The target is an AMP-binding enzyme from Actinomycetes, or possibly one domain of it: MDDRGYLHVVDRIKDVIVTGAENVFSSEVDGVLAAHPAVAGCAVIGLPDGQWGERVHAVVVLAQGAGVTADELRGFCRDRLAGYKVPRTVEFADALPVSAAGKVLKRQLRDERR

The starting design is a 68-residue minibinder: NRFRRAIRLIRRVLRNPRRASEAALERMFEVLRDFLDDAFDEEDPEEAEEVLELMQRVFRAIRRAANQ

The two are predicted to dock like this:
């Protein structure tokens, strides 16, 4: 195991999705989705999946007045990410749970959907 | 304490995963997800890496069982 790579990667990372035999850093997918003009906020999480162990799932808050479909957002991700990192499912929500410091509470999102 | 006990059990099952049911392996995967979340909350990179490795091994065992 590469200890230098291990330290750099894990020290920066707050969440990892294990989908099939791959690790997906949820923050990478967050960043891609956040670049979409219709997206006001997002949180990418791993949810239990019978085929993949976990699937990549995006919870998206749309900008006021914006309209975009899950398929359009998935296509946007597909153009910018390796295929296994693309959200398999997209859910639209009115708000994301945040801490007092403004951090999105991804563990709470997972727990609510288990 | 609970973490180390659970990890020891999971490693024992992974020595011969064919003896475990697919449902049991799926429950182990879910338990490991909780431990991974705990490791990130505690900022424990060595524990996180250990749990990630086990999650991949459990997934491979689930896939093998599903293909039989």
């Amino acid at each position: 195991m590469d200890d230098r790579g291990y330290l750099h990667v894990v020290d920066r990372i707050k969440d990892v999705i294990v989908t099939g035999a791959e690790n997906v850093f949820s923050s990478e997918v967050d960043g891609v989705l956040a670049a979409h003009p219709a997206v006001a906020g997002c949180a990418v999480i791993g949810l239990p999946d019978g085929q993949w162990g976990e699937r990549v799932h995006a919870v998206v808050v749309l900008a006021q007045g914006a309209g975009v479909t899950a398929d359009e957002l998935r296509g946007f991700c597909r153009d910018r990410l390796a295929g296994y990192k693309v959200p398999r499912t997209v859910e639209f929500a009115d708000a994301l749970p945040v801490s007092a410091a403004g951090k999105v509470l991804k563990r709470q999102l997972r727990d609510e959907r288990r | 304490n609970r973490f180390r006990r659970a990890i020891r059990l999971i490693r024992r099952v992974l020595r011969n995963p064919r003896r475990a049911s697919e449902a049991a392996l799926e429950r182990m995967f879910e338990v490991l997800r909780d431990f991974l979340d705990d490791a990130f909350d505690e900022e424990d990179p060595e524990e996180a890496e250990e749990v990630l490795e086990l999650m991949q091994r459990v997934f491979r065992a689930i896939r093998r069982a599903a293909n039989q």

Every structure and effect on binding reported here is a computational prediction, not a measurement.

Trial 1 introduces Arg33→Tyr/Gln56→Ser into the starting design, the first incumbent. The predicted effect on binding is a large reduction. In the incumbent, Arg33 on binder helix 2 forms salt bridges with target Asp15 and Glu54 and hydrogen-bonds to the backbone of target Val16, while Gln56 on helix 3 hydrogen-bonds to target Asn23. Tyrosine lacks the charge and serine the reach, so either could be responsible. The variant cannot be placed reliably on the target.

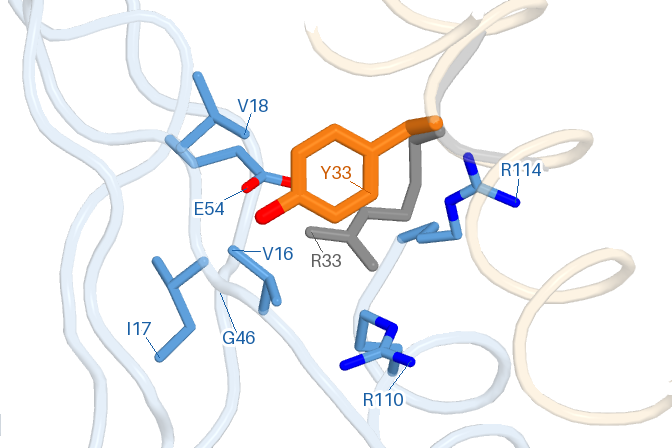
Arg33→Tyr, laid onto the incumbent's pose near target Val16, Glu54 and Arg110, with the old side chain gray, the new one orange and target residues blue. Dashes in these pictures mark polar contacts in a single prediction; the text goes by what most predictions agree on, which may be fewer bonds.

In trial 2, the Phe40→Leu variant is expected to bind much less tightly than the incumbent. Phe40, on helix 2, lies against target Ile13, Lys14, Asp15 and Val16, where a loop runs into a strand. No dependable binding mode emerges with leucine, which suggests that a smaller aliphatic side chain cannot cover this stretch as the flat ring does.

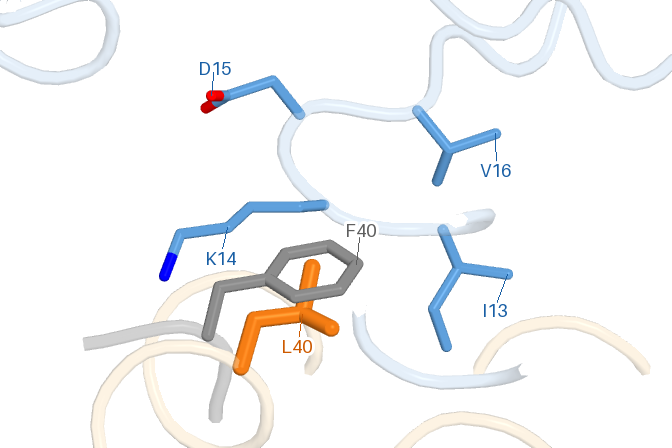
Phe40→Leu beside target Ile13, Lys14, Asp15 and Val16.

For trial 3, the model suggests that Asp37→Glu/Phe59→Tyr leaves affinity lower than before. Binder Asp37 pairs with Arg107 and Arg110 on a target helix, and binder Phe59 rests on target Gly20, Trp52 and Gly53. The added methylene may misplace the carboxylate, or the added hydroxyl may fit poorly, but the variant's placement is too uncertain to tell.

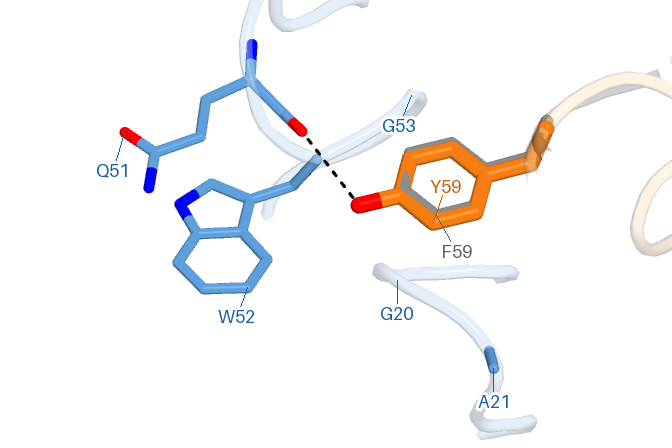
Phe59→Tyr beside target Gly20, Trp52 and Gly53.

Trial 4 tests Asp41→Met/Glu47→Asn, and the computed verdict is sharply reduced binding. Asp41 on helix 2 forms a salt bridge with target Arg107, whereas Glu47 on helix 3 has no persistent contact with the target. Loss of the salt bridge is the likelier cause, although the mutations are not separated and the modelled complex is unreliable.

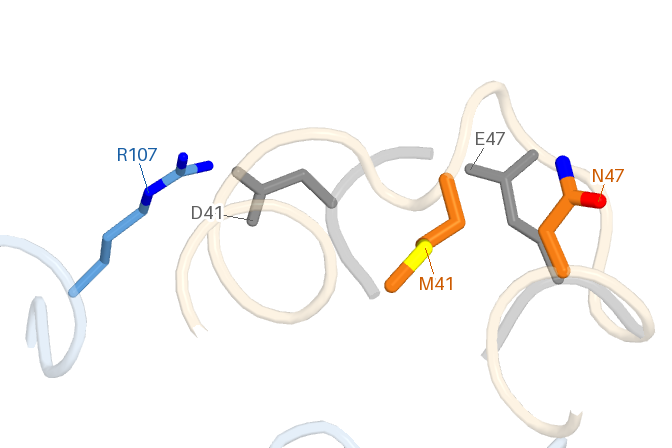
Asp41→Met/Glu47→Asn, laid onto the incumbent's pose, with target Arg107.

In trial 5, predicted affinity for the Leu52→Ile/Phe59→Trp variant goes up. Both positions are on helix 3. Leu52 touches target Val16, and the branched Ile52 also reaches Val18 on the same strand. Trp59 keeps target Gly20 and Trp52, trades Gly53 for Ala21, and hydrogen-bonds to the backbone of target Gln51, which phenylalanine cannot do. Binder Phe29 and Glu49 lose contact with target Val18 and Tyr6, respectively. Either mutation could supply the gain, and both enter the incumbent.

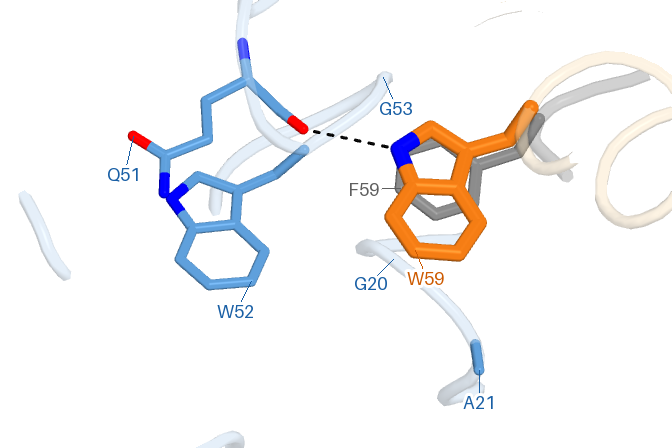
Phe59→Trp beside target Gly20, Ala21, Gln51 and Trp52.

Trial 6 makes the single mutation Pro45→Glu, whose predicted effect on binding is an improvement. Neither residue holds a stable contact with the target in this comparison, so the contacts do not explain the result. Glutamate may influence the shape or stability of binder helix 3. The mutation is carried forward.

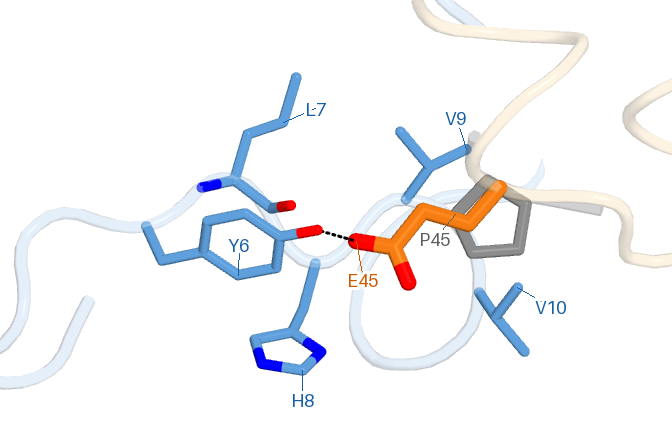
Pro45→Glu with target residues Tyr6 to Val10.

In trial 7, the Trp59→Met variant is predicted to bind far less tightly than the incumbent. Methionine still touches target Gly20 and Trp52 but gives up Ala21 and the hydrogen bond to the Gln51 backbone. Target Val18 also passes from binder Ile52 to Phe29. Because this mutation is made alone, it indicates that hydrophobic character is not enough at position 59, and that the lost loop contacts probably matter.

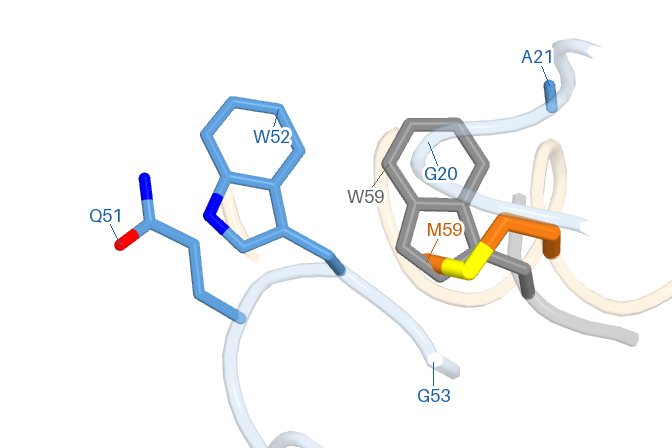
Trp59→Met beside target Gly20, Ala21, Gln51 and Trp52.

For trial 8, the model suggests that Asp38→Ala lowers affinity. Asp38 on helix 2 forms a salt bridge with target Arg107, which alanine only grazes, and binder Arg33 stops lying against target Arg110. New hydrogen bonds, from the binder Asp37 backbone to target Arg107 and from binder Glu45 to the target His8 backbone, apparently do not make up for the missing charge pair.

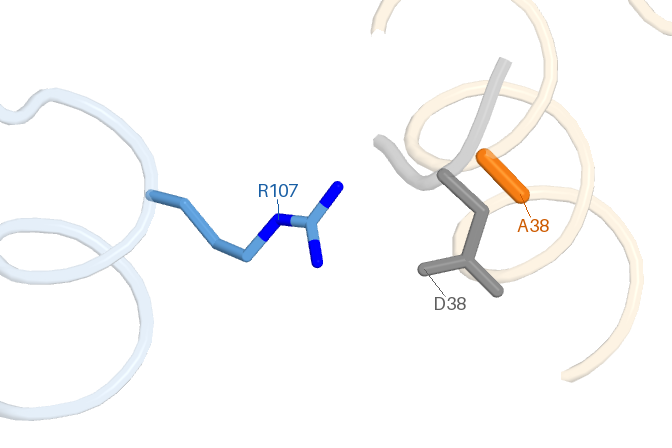
Asp38→Ala beside target Arg107.

Trial 9 combines Phe29→Gln/Glu45→Arg, and the computed verdict is greatly reduced binding. Phe29 on helix 2 covers target Gly53 and Glu54, while binder Glu45 has no lasting contact. Removing the ring and reversing the charge are both plausible causes, and the variant yields no trustworthy complex from which to distinguish them.

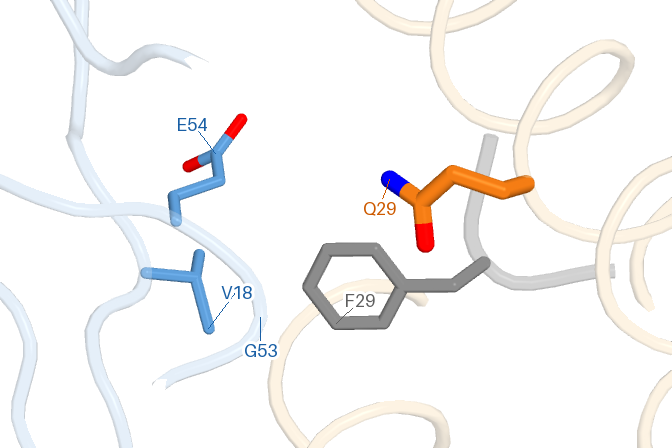
Phe29→Gln, laid onto the incumbent's pose near target Val18, Gly53 and Glu54.

In trial 10, predicted affinity for the Ile52→Ala/Trp59→Phe variant goes down. Isoleucine sits against target Val16 and Val18, whereas alanine merely brushes Val18 and Asn23. Phe59 returns to target Gly20, Trp52 and Gly53, without Ala21 or the backbone hydrogen bond, although binder Gln56 now packs against Ala21. Both mutations remove nonpolar surface, and both may contribute.

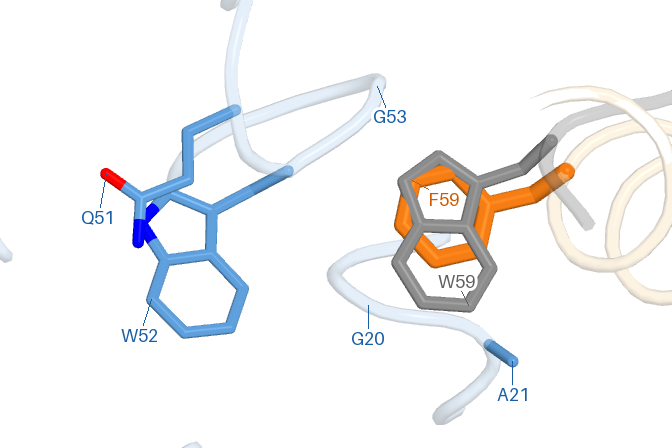
Trp59→Phe beside target Gly20, Gln51, Trp52 and Gly53.

Trial 11 introduces Glu49→Phe/Met55→Asn, both on helix 3. The predicted effect on binding is a large reduction. Glu49 makes no consistent contact in the incumbent, but Met55 lies on target Val18, a nonpolar partner poorly suited to a short amide. The variant has no credible docked arrangement, and an effect of the new phenylalanine cannot be excluded.

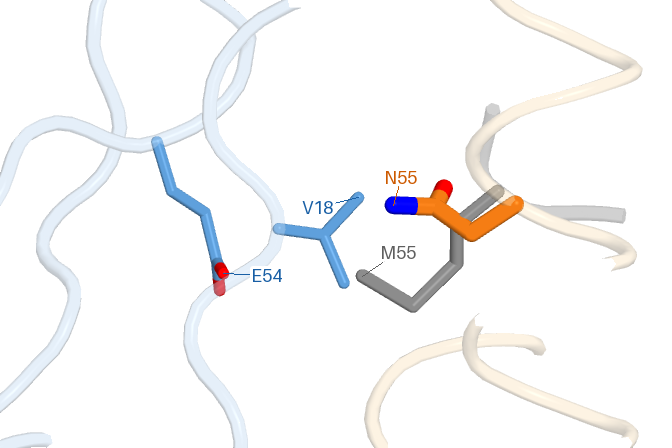
Met55→Asn, laid onto the incumbent's pose near target Val18 and Glu54.

In trial 12, the Arg33→Lys/Phe40→Leu variant is expected to bind much less tightly than the incumbent. Lysine keeps the positive charge but lacks the branched guanidinium that can engage target Asp15, Glu54 and the Val16 backbone together. Its own effect is unknown, however, because Phe40→Leu alone was very damaging in trial 2. The variant's position on the target is again unresolved.

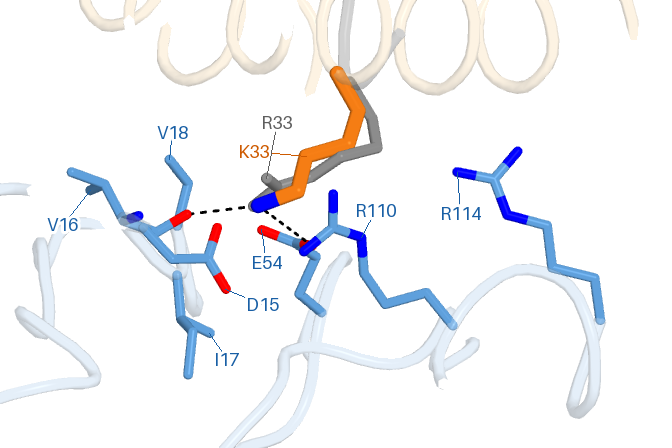
Arg33→Lys beside target Asp15, Val16, Glu54 and Arg110.

For trial 13, the model suggests that Phe40→Leu/Trp59→Tyr leaves affinity lower than before. Where Phe40 spans target Lys14, Asp15 and Val16, leucine touches only Asp15, supporting the earlier inference about coverage. Tyr59 preserves the hydrogen bond to the target Gln51 backbone and the contacts with Gly20 and Trp52, but exchanges Ala21 for Gly53. The leucine may account for the loss, though tyrosine is not tested separately.

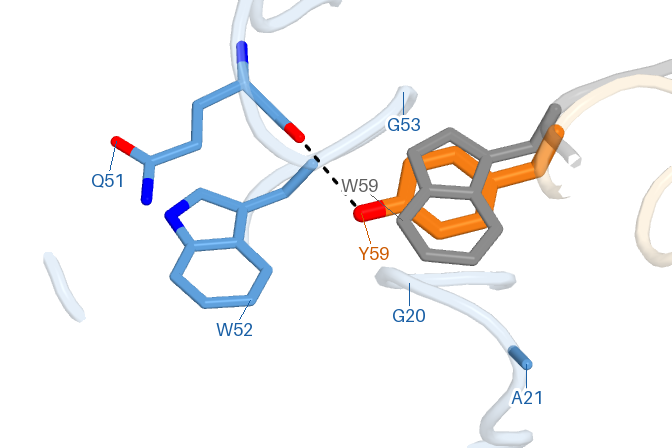
Trp59→Tyr beside target Gly20, Gln51, Trp52 and Gly53.

Trial 14 tests Phe29→His/Trp59→Ser, and the computed verdict is essentially unchanged binding. His29 covers target Gly53 and Glu54 as phenylalanine does. Ser59 stays against target Gly20 and hydrogen-bonds to the backbone of Gly20, Ala21 and Trp52. Binder Glu26, Glu30 and Gln56 gain packing against target Gly50, Pro48 and Ala21, respectively, while binder Ile52 loses target Val18. A large ring at position 59 is therefore dispensable in this variant, perhaps because backbone hydrogen bonds and the added contacts compensate. The incumbent is retained.

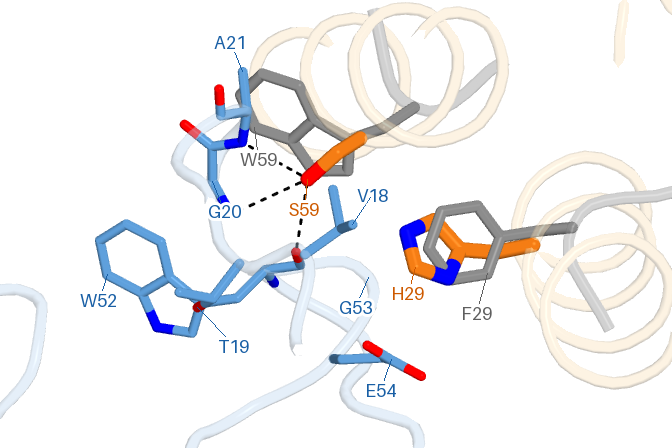
Phe29→His/Trp59→Ser beside target Gly20, Ala21, Trp52, Gly53 and Glu54.

In trial 15, predicted affinity for the Glu49→Phe/Trp59→Phe variant goes down steeply. Phe49 reaches target Ile13, a contact that glutamate lacks, while Phe59 again forfeits target Ala21 and the Gln51 hydrogen bond. The added nonpolar contact does not rescue the variant. The drop exceeds that of trial 10, which shares Phe59, so Phe49 may carry a cost that the contacts do not reveal.

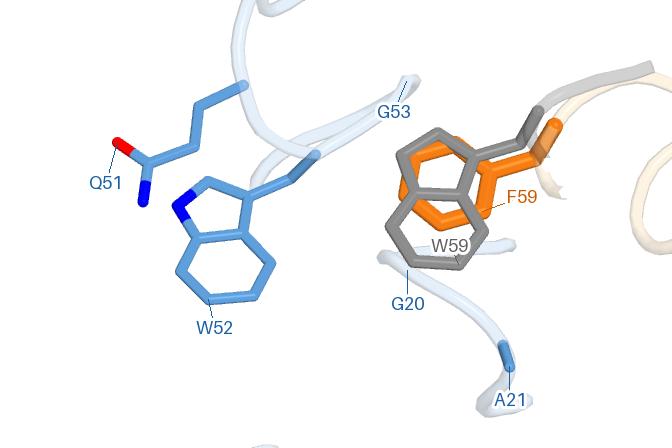
Trp59→Phe beside target Gly20, Ala21, Trp52 and Gly53.

Trial 16 makes the single mutation Asp41→Asn, whose predicted effect on binding is a large reduction. The salt bridge with target Arg107 disappears, and no stable contact replaces it. Asparagine is nearly the same size and shape as aspartate, so the result points to the negative charge itself, in agreement with trial 4.

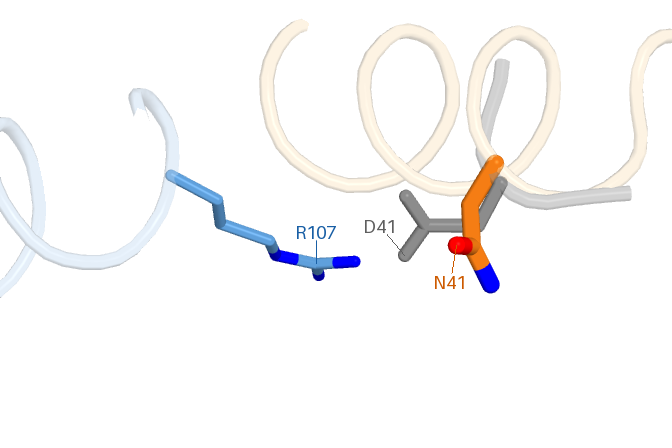
Asp41→Asn beside target Arg107.

In trial 17, the Asp41→Glu/Gln56→His variant is expected to bind more tightly than the incumbent. Glu41 keeps the salt bridge with target Arg107 and also packs against that residue with its longer side chain. Gln56 hydrogen-bonds to target Asn23 and the Ala21 backbone. His56 keeps the Asn23 bond, moves the backbone bond to Gly20, and lays its ring against target Val18, Ala21 and Glu22. Each mutation adds packing while preserving polar interactions, so the gain cannot be assigned to just one. Both are carried forward.

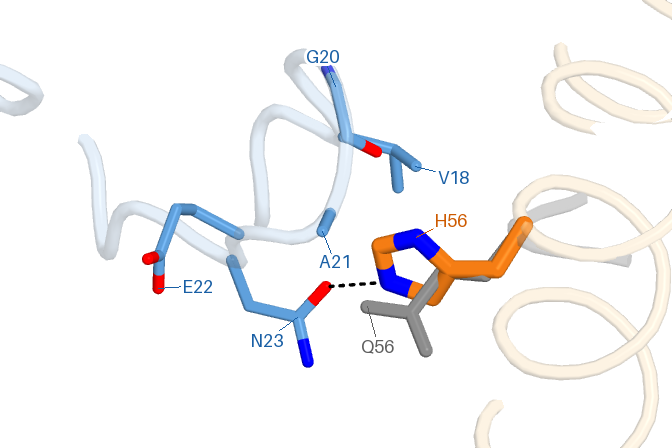
Gln56→His beside target Val18, Gly20, Ala21, Glu22 and Asn23.

The best design overall carries Asp41→Glu/Pro45→Glu/Leu52→Ile/Gln56→His/Phe59→Trp: NRFRRAIRLIRRVLRNPRRASEAALERMFEVLRDFLDDAFEEEDEEEAEEVIELMHRVWRAIRRAANQ

Its predicted binding is far better than that of the starting design, and its interface is modelled with confidence. In this complex, binder Glu45 lies against target Val9.

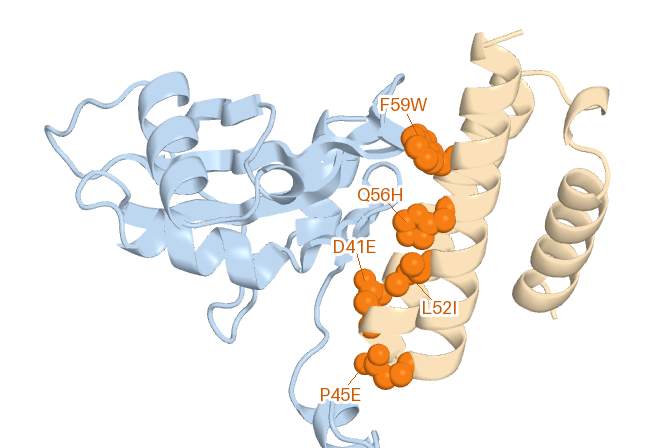
The final complex, with the target pale blue, the binder pale orange and the side chains that differ from the start as orange spheres.

On binder helix 2, the predictions favor acidic side chains facing the target's arginines. Positions 38 and 41 pair with target Arg107, and neutralizing either alone is costly, especially 41, where aspartate and glutamate both keep the salt bridge. Asp37 and Asp34 extend the pairing to target Arg110 and Arg114. Binder Arg33 supplies the opposite charge for target Asp15 and Glu54, and every variant replacing it fares much worse, though none isolates it. Position 40 favors phenylalanine across target Ile13 to Val16, and position 29 keeps its contact with target Gly53 and Glu54 as either phenylalanine or histidine.

On helix 3, the predictions favor nonpolar residues at 52 and 55 against the target's Val16 and Val18 strand, and histidine at 56 beside target Gly20 to Asn23, although this evidence comes from paired mutations. Position 59 fares best with a side chain that both reaches target Ala21 and hydrogen-bonds to nearby backbone, as tryptophan does and as serine does alongside His29. Glutamate is preferred to proline at 45, for reasons that remain unclear. The changes to avoid are loss of negative charge opposite target Arg107, leucine at 40, methionine at 59 and, less certainly, phenylalanine at 49.